# Designing an antibody against a MurR/RpiR family regulator

The surface this antibody Fv covers is largely helical, with aromatic and aliphatic side chains bordered by charged residues and short loops. It belongs to a MurR/RpiR family transcriptional regulator from Hyphomicrobiales, possibly a single domain of that protein. All structures and outcomes here are model predictions, untested by experiment.

Target sequence: MLIAKRELILPAKLETVARVMFAEPDYVAFENSASIARRCNVSTTTLSRLAPRLGFRSFKEMQNCFRNHILDRKAQRKPS

Starting design: VH: EVKLLESGPGLVAPSESLSITCTISGFSLTSNHVSWIRQPPGKGLEWLGVILYNGKTNFNSLFKSRLSITRDNSKSQVFLEMDSLQTDDTAMYYCAKIRNPLGFDYWGQGTSVTVSS VL: EIVMTQSPKFMSTSIGDRVNITCKATQNVLFFVTWYQQKPGQSPQALIFLTMLRYTGVPARFTGSGSGTDFTLTINNVKSEDLADYFCLQLFSDVITFGSGTKLEIK

A model of the two together, with the target as the first chain:
């Protein structure tokens, strides 16, 4: 539930970017926003709008969640 | 440390009203959302509604006519009121902190409510 | 209202097995699915949010996948402490709906 944003419909461009990011969480976790935006073929402004649309307070919060997921996975097996 | 604790009447007669208090600590009601969920014995979870950080509420349509959710920010308490209880309202009642995109990250231990004459 | 249908309803498994629990939504919920574990006599506890991201402290043997309408929770190398009910939840709409639930028993 996107409690604070009742009208949130993820635009097709942002949905496509989100799918790329979830397919490659390592890049989200450890690359800077410029590099992530380039990989997703969008502007850094478009990328920065994604985090609040997904419900995160900031891009940094989003990135930290991805980092924690990746680092916990690496503790269970070889680095990928 | 985030904590939520429900306190309710235990036993309610049919057609009577239910009042449950959720006492919270470790976070502010003016910066967070609190939701009510119930679980009938041996069954799944039913979302009842939410009170948002700004005091606005949203309810499950199945219960909307019977529910009220209010709060007292100075006492760190959230209140659930439900009218016209019947035996199928027997359940464990939970309050929980909810935050997008995490979902319900902290739950109370629940309080059991039995509707019986 | 978005209905979340889980399968299987019941599953009996052995320690060390891999278990898949599925959740199907009646509408596209993008990636806004959270998974919960409820051990006997306890409150639900969060496992996975945003389809695939683990909550802090959740063992890596719990993984999530899917998108749109089809979602899977996978438990690798099942352990005795995994005896629980498992629920999905969609957070896409203003009205939250839980999945129907899956009871996992350990042989």
């Amino acid at each position: 539930m996107l409690i604070a944003k009742r009208e949130l419909i993820l635009p097709a461009k942002l949905e496509t970017v989100a799918r790329v990011m979830f397919a490659e969480p390592d890049y989200v976790a450890f690359e800077n926003s410029a590099s992530i935006a380039r990989r997703c073929n969008v502007s850094t402004t478009t990328l920065s709008r994604l985090a609040p649309r997904l419900g995160f307070r900031s891009f940094k919060e989003m990135q930290n969640c991805f980092r924690n997921h990746i680092l916990d996975r690496k503790a269970q097996r070889k680095p990928s | 440390e985030v904590k939520l604790l429900e306190s309710g009447p235990g036993l309610v007669a049919p057609s009577e009203s239910l009042s449950i208090t959720c006492t919270i600590s470790g976070f502010s009601l003016t910066s967070n959302h609190v939701s009510w969920i119930r679980q009938p014995p041996g069954k799944g979870l039913e979302w009842l509604g939410v009170i948002l950080y700004n005091g606005k509420t949203n309810f499950n349509s199945l219960f909307k006519s019977r529910l009220s959710i209010t709060r007292d920010n100075s006492k760190s308490q959230v209140f659930l009121e439900m009218d016209s209880l019947q035996t199928d309202d027997t359940a464990m009642y939970y309050c929980a902190k909810i935050r997008n995109p995490l979902g319900f990250d902290y739950w109370g231990q629940g309080t059991s409510v039995t509707v019986s004459s | 209202e978005i209905v979340m249908t889980q399968s299987p309803k019941f599953m009996s498994t052995s320690i060390g097995d891999r278990v898949n629990i599925t959740c199907k939504a009646t509408q596209n919920v993008l990636f806004f699915v959270t998974w919960y574990q409820q051990k006997p006599g306890q409150s639900p506890q969060a496992l996975i949010f945003l389809t695939m991201l683990r909550y802090t402290g959740v063992p890596a043997r719990f993984t999530g996948s899917g998108s749109g309408t089809d979602f899977t929770l996978t438990i690798n190398n099942v352990k005795s402490e995994d005896l629980a009910d498992y629920f999905c939840l969609q957070l896409f709409s203003d009205v939250i709906t839980f999945g129907s639930g899956t009871k996992l028993e350990i042989k």

Numbering is sequential along each chain, not an antibody scheme. Binder residues carry VH or VL, and all others belong to the target. Each variant is compared with the baseline, the best design so far.

## 1. VH R99I

Which direction does affinity for the target move with VH R99I?

Prediction: Downward. In CDR-H3, VH R99 forms a salt bridge with target E61, despite lying near the positive R57. Isoleucine cannot pair with glutamate, which may explain why the variant has no reliable pose.

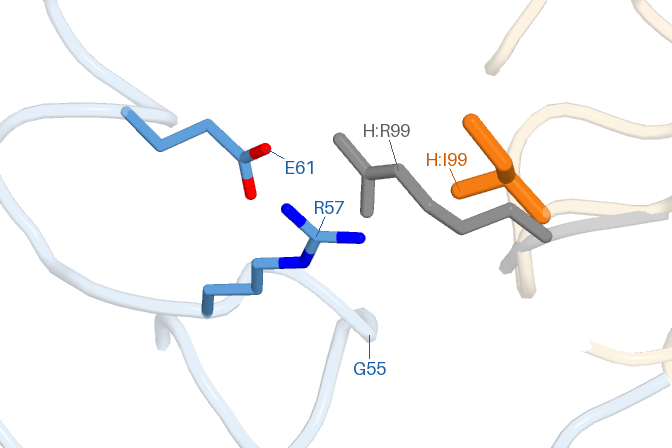
VH R99I overlaid on the baseline pose near target G55, R57 and E61, with the old side chain gray, the new one orange and target residues blue. Each close-up shows one of several predicted models, with close polar atoms joined by dashes; some don't hold up in repeat predictions, and the text doesn't count them.

## 2. VL F92V

Is VL F92V a gain-of-affinity edit?

Prediction: No, affinity is about the same. VL F92, in CDR-L3, has no consistent contact with the target. Valine meets target L8, but this hydrophobic contact apparently adds little, and the baseline stays.

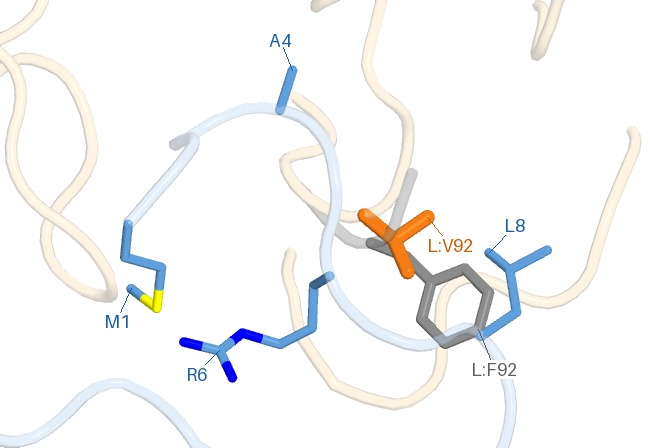
VL F92V with target M1, A4, R6 and L8.

## 3. VH R99W

Does VH R99W leave binding intact?

Prediction: No, it impairs binding. The salt bridge to target E61 is forfeited, and the model cannot place the binder with confidence. A large ring seems no substitute for a charge.

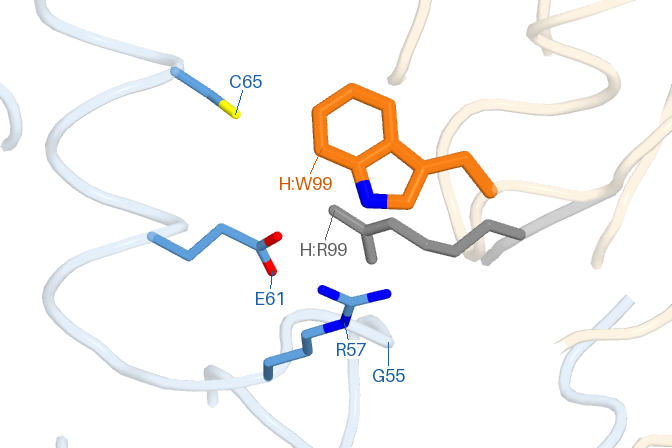
VH R99W overlaid on the baseline pose near target G55, R57, E61 and C65.

## 4. VH R99L

How does VH R99L compare with the baseline?

Prediction: It probably underperforms. Leucine also leaves the pose uncertain. These differently shaped hydrophobic replacements all give up the pairing with target E61, suggesting that it outweighs any repulsion from R57.

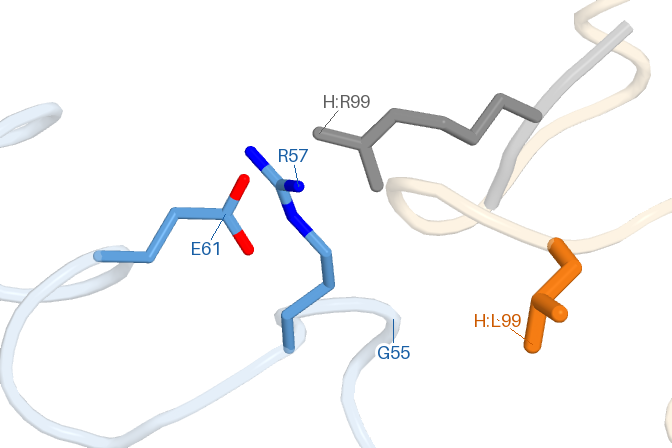
VH R99L with target G55, R57 and E61.

## 5. VL L53Q

Does binding get worse or better with VL L53Q?

Prediction: Worse, most likely. VL L53, in CDR-L2, rests against target F66 and H69. With glutamine, no dependable pose emerges, perhaps because a polar amide covers these rings poorly.

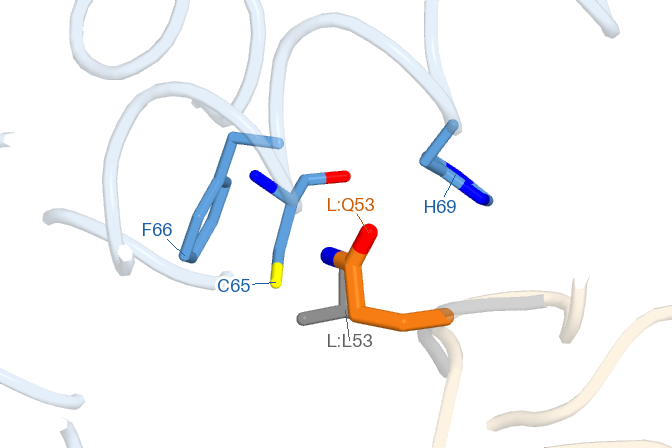
VL L53Q overlaid on the baseline pose near target C65, F66 and H69.

## 6. VL L50I

Does VL L50I affect how the binder holds the target?

Prediction: It seems to, and binding weakens. VL L50, also in CDR-L2, lies against target F22 and F56, whereas the variant has no settled pose. Isoleucine is just as large and greasy but branches closer to the backbone, so shape is the likely problem.

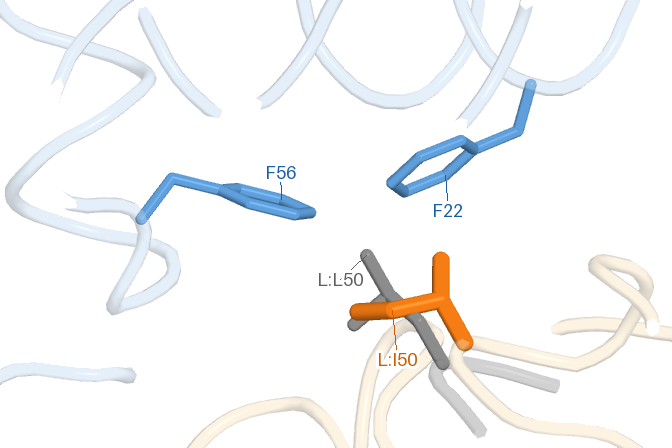
VL L50I with target F22 and F56.

## 7. VH L102M

Which way does VH L102M move affinity?

Prediction: Upward. VH L102, in CDR-H3, makes no lasting target contact, while methionine just grazes target F56 and C65. Nearby, VH N100 gains contact with G55 and loses its hydrogen bond to the M1 backbone. The flexible methionine may help the loop settle, though such light contact does not fully explain the gain. VH L102M joins the baseline.

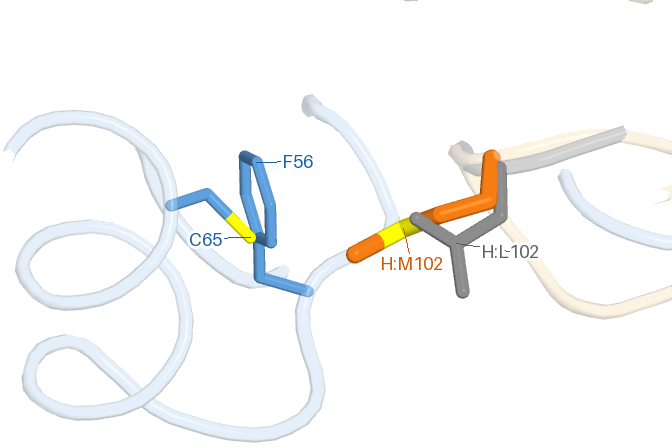
VH L102M with target F56 and C65.

## 8. VL L53S

Does VL L53S bring a gain in affinity?

Prediction: No, it reduces affinity sharply. The variant cannot be placed reliably. Serine is small and polar, and probably leaves bare the parts of target F66 and H69 that leucine covers.

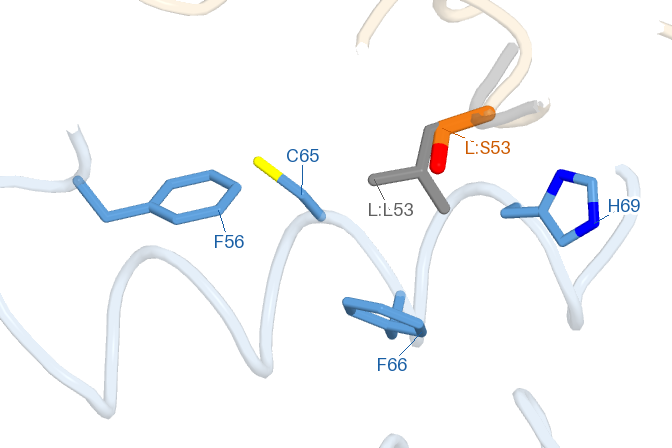
VL L53S overlaid on the baseline pose near target F56, C65, F66 and H69.

## 9. VL L50V

Is binding left intact by VL L50V?

Prediction: No, it is badly impaired. Leucine touches target F56 in this baseline, while valine yields no trustworthy pose. Valine shares isoleucine's early branch and is shorter, again suggesting a poor fit against the ring.

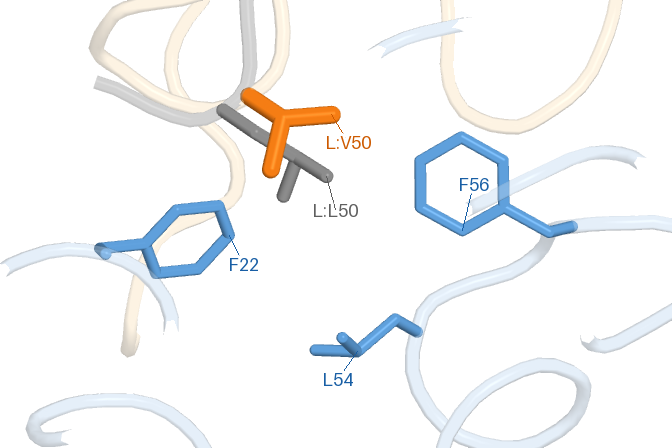
VL L50V with target F22, L54 and F56.

## 10. VL F32I

How does VL F32I measure up to the baseline?

Prediction: It probably falls far short. VL F32, in CDR-L1, presses against target L54, and with isoleucine the pose becomes uncertain. The broad ring may supply coverage that a smaller, branched side chain cannot.

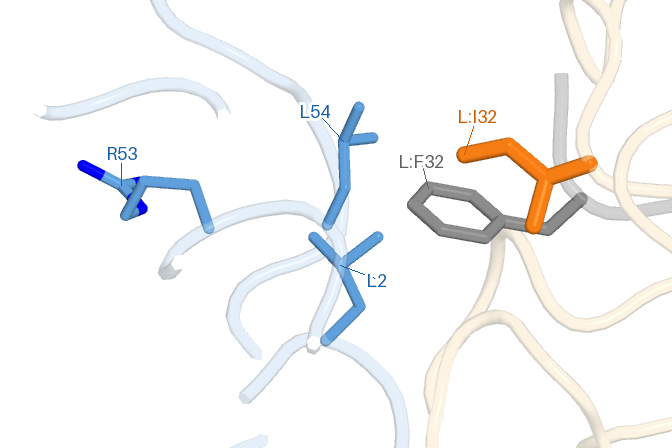
VL F32I with target L2, R53 and L54.

## 11. VL L53V

Is binding better or worse with VL L53V?

Prediction: Much worse, most likely. No convincing pose is found. Valine is nonpolar, so greasiness alone seems insufficient here. The side chain probably also needs enough length to reach target F66 and H69.

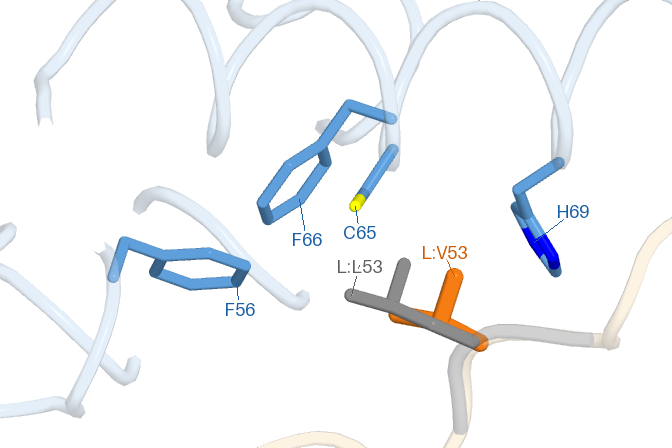
VL L53V overlaid on the baseline pose near target F56, C65, F66 and H69.

## 12. VH P101K

Does VH P101K make a difference to binding?

Prediction: It seems to, and binding improves. In CDR-H3, proline sits against target G55 and F56. Lysine instead touches L8 and L54, hydrogen-bonds to the L8 backbone, and forms a backbone-to-backbone hydrogen bond with L54. Proline lacks a backbone NH and restricts the loop, so replacing it may permit this arrangement.

The pose shifts, and VH R99, VH N100 and VH M102 gain hydrogen bonds to the backbones of target G55, P52 and L54, respectively. These apparently outweigh the contacts lost between VL L30 and L10, VL F49 and C65, and VL R54 and H69. The edit is carried forward.

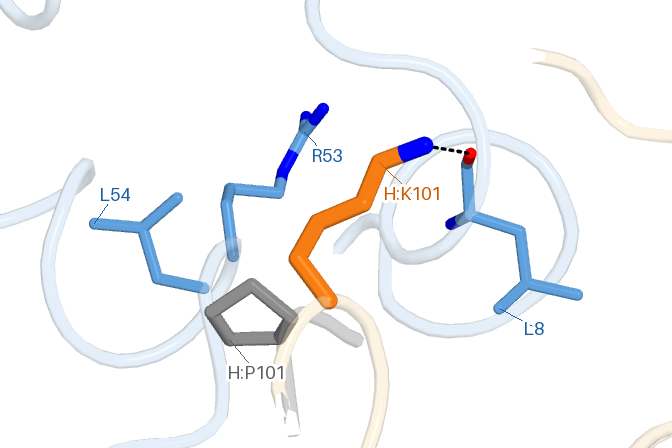
VH P101K with target L8, R53 and L54, the earlier binder overlaid on the new pose.

## 13. VH N100Q

In which direction does VH N100Q take affinity?

Prediction: Upward. Asparagine hydrogen-bonds to the target P52 backbone and touches G55. Glutamine gives up that bond but lies along R53, L54 and G55, while VH I98 gains contact with L8. The extra methylene probably lets this CDR-H3 residue cover more surface while staying polar. The baseline takes on VH N100Q.

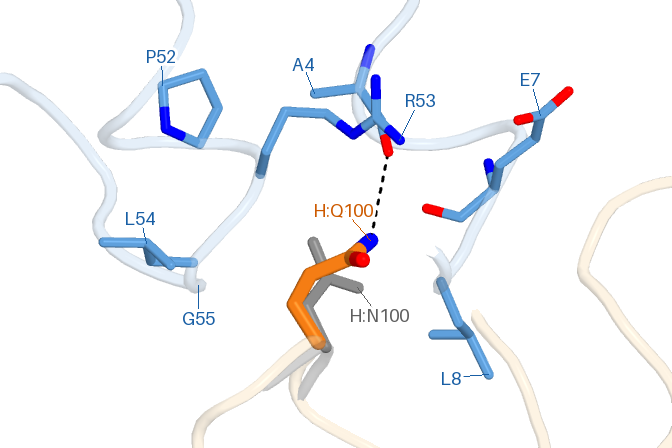
VH N100Q with target A4, E7, L8, P52, R53, L54 and G55.

## 14. VL L50Y

Is VL L50Y an affinity-raising edit?

Prediction: No, affinity is essentially unchanged. Leucine contacts target F56, while tyrosine also reaches F22 and L54 and hydrogen-bonds to the L54 backbone. VL L53 picks up F22, and VL N76 bonds to target Q76. However, VH K101 loses its hydrogen bond to L8 and its hold on L54. Gains and losses seem to cancel, and leucine stays.

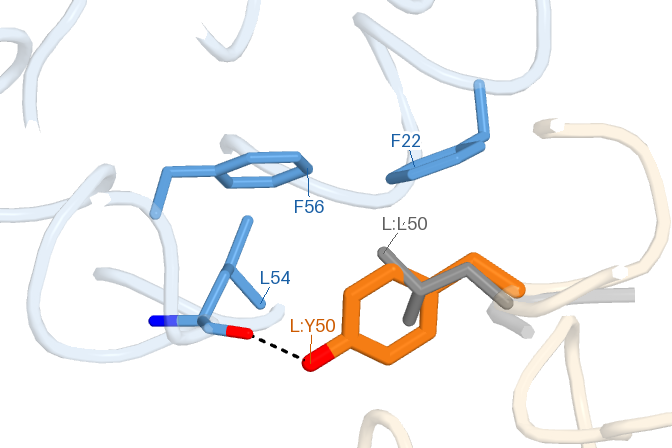
VL L50Y with target F22, L54 and F56.

## 15. VH M102Y

Does VH M102Y preserve binding?

Prediction: No, it weakens it. Tyrosine keeps methionine's contacts with target G55 and F56 and makes a backbone hydrogen bond with L54. Elsewhere, VH L52 gains A4 and E7 and VH N58 gains L8, but VH H33 and VH I98 lose L8, and VH Y53 loses R6. The bulky ring may unsettle VH's grip on the target's N-terminal stretch.

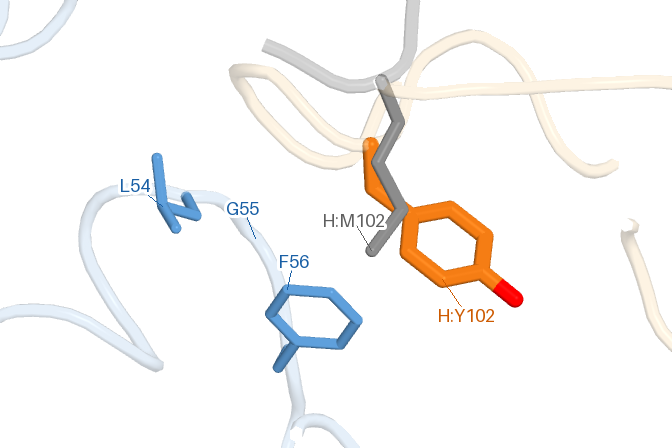
VH M102Y with target L54, G55 and F56.

## 16. VH K101Q

How does VH K101Q fare against the baseline?

Prediction: It probably underperforms. Glutamine retains the contact and backbone bond with target L54 but lacks lysine's hydrogen bond to the L8 backbone. VH H33 and VH I98 again lose L8, and VH Y53 loses R6, although VL A60 gains D72. Lysine's long, charged side chain therefore seems to contribute something beyond replacing proline.

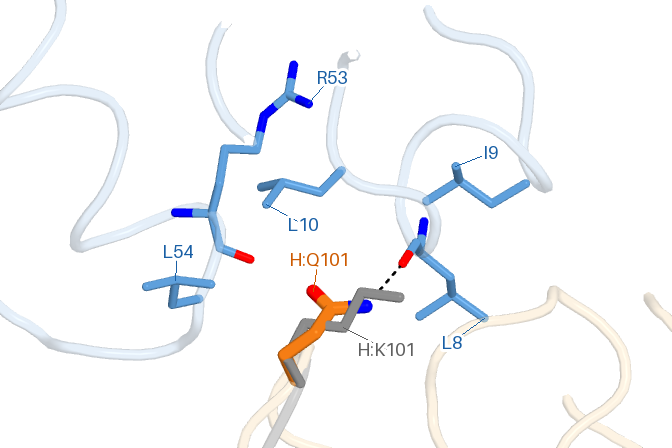
VH K101Q with target L8, I9, L10, R53 and L54.

## 17. VL L53F

Does binding worsen or improve with VL L53F?

Prediction: It most likely improves. Leucine contacts target C65, F66 and H69, and phenylalanine keeps these while adding F22 and F56. VH S31 also gains a hydrogen bond to R6 through its backbone, and VH Y53 meets I3. A large nonpolar ring appears to fill this aromatic patch, consistent with the losses for polar or shorter side chains. The edit is kept.

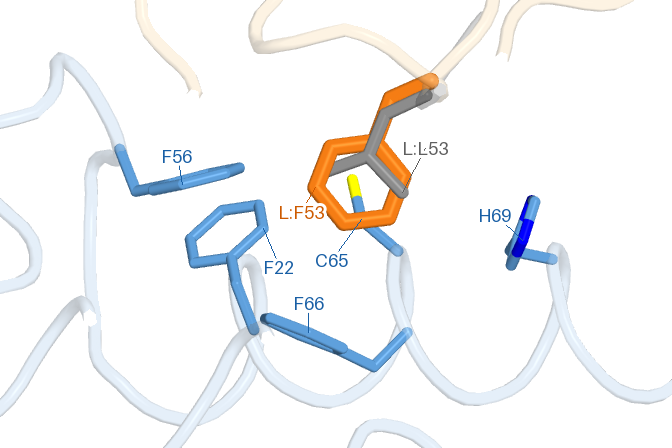
VL L53F with target F22, F56, C65, F66 and H69.

## The resulting design

The best design combines VH N100Q/P101K/L102M with VL L53F. It is predicted to bind far better than the starting design, with a confidently modelled interface.

Final sequences: VH: EVKLLESGPGLVAPSESLSITCTISGFSLTSNHVSWIRQPPGKGLEWLGVILYNGKTNFNSLFKSRLSITRDNSKSQVFLEMDSLQTDDTAMYYCAKIRQKMGFDYWGQGTSVTVSS VL: EIVMTQSPKFMSTSIGDRVNITCKATQNVLFFVTWYQQKPGQSPQALIFLTMFRYTGVPARFTGSGSGTDFTLTINNVKSEDLADYFCLQLFSDVITFGSGTKLEIK

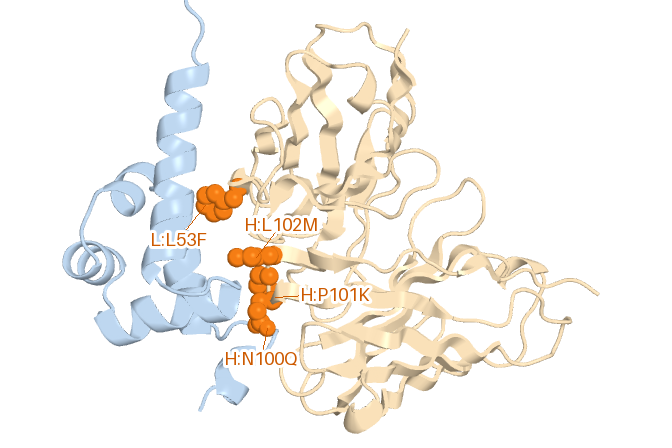
The final complex, with the target pale blue, the binder pale orange and the changed side chains as orange spheres.

## What does this target want from a binder?

The predictions favor large hydrophobic side chains from CDR-L2 over target F22, F56, C65, F66 and H69. Phenylalanine does best at VL 53, while VL 50 takes leucine or tyrosine about equally. Nearby, VL F32 is favored over isoleucine against target L54.

In CDR-H3, they favor arginine at VH 99 to pair with target E61, glutamine at VH 100 to lie along R53 to G55, lysine at VH 101 to bond with the L8 and L54 backbones, and flexible methionine at VH 102 beside F56. VH H33, VH Y53 and VH I98 hold the stretch around target R6 and L8. They are not edited here, but variants that lose their contacts are predicted to bind more weakly.

The predictions argue against hydrophobic replacements at VH 99, proline or glutamine at VH 101, tyrosine at VH 102, beta-branched residues at VL 50, and small or polar ones at VL 53. An added contact is not enough in itself, and needs weighing against what the rest of the interface gives up.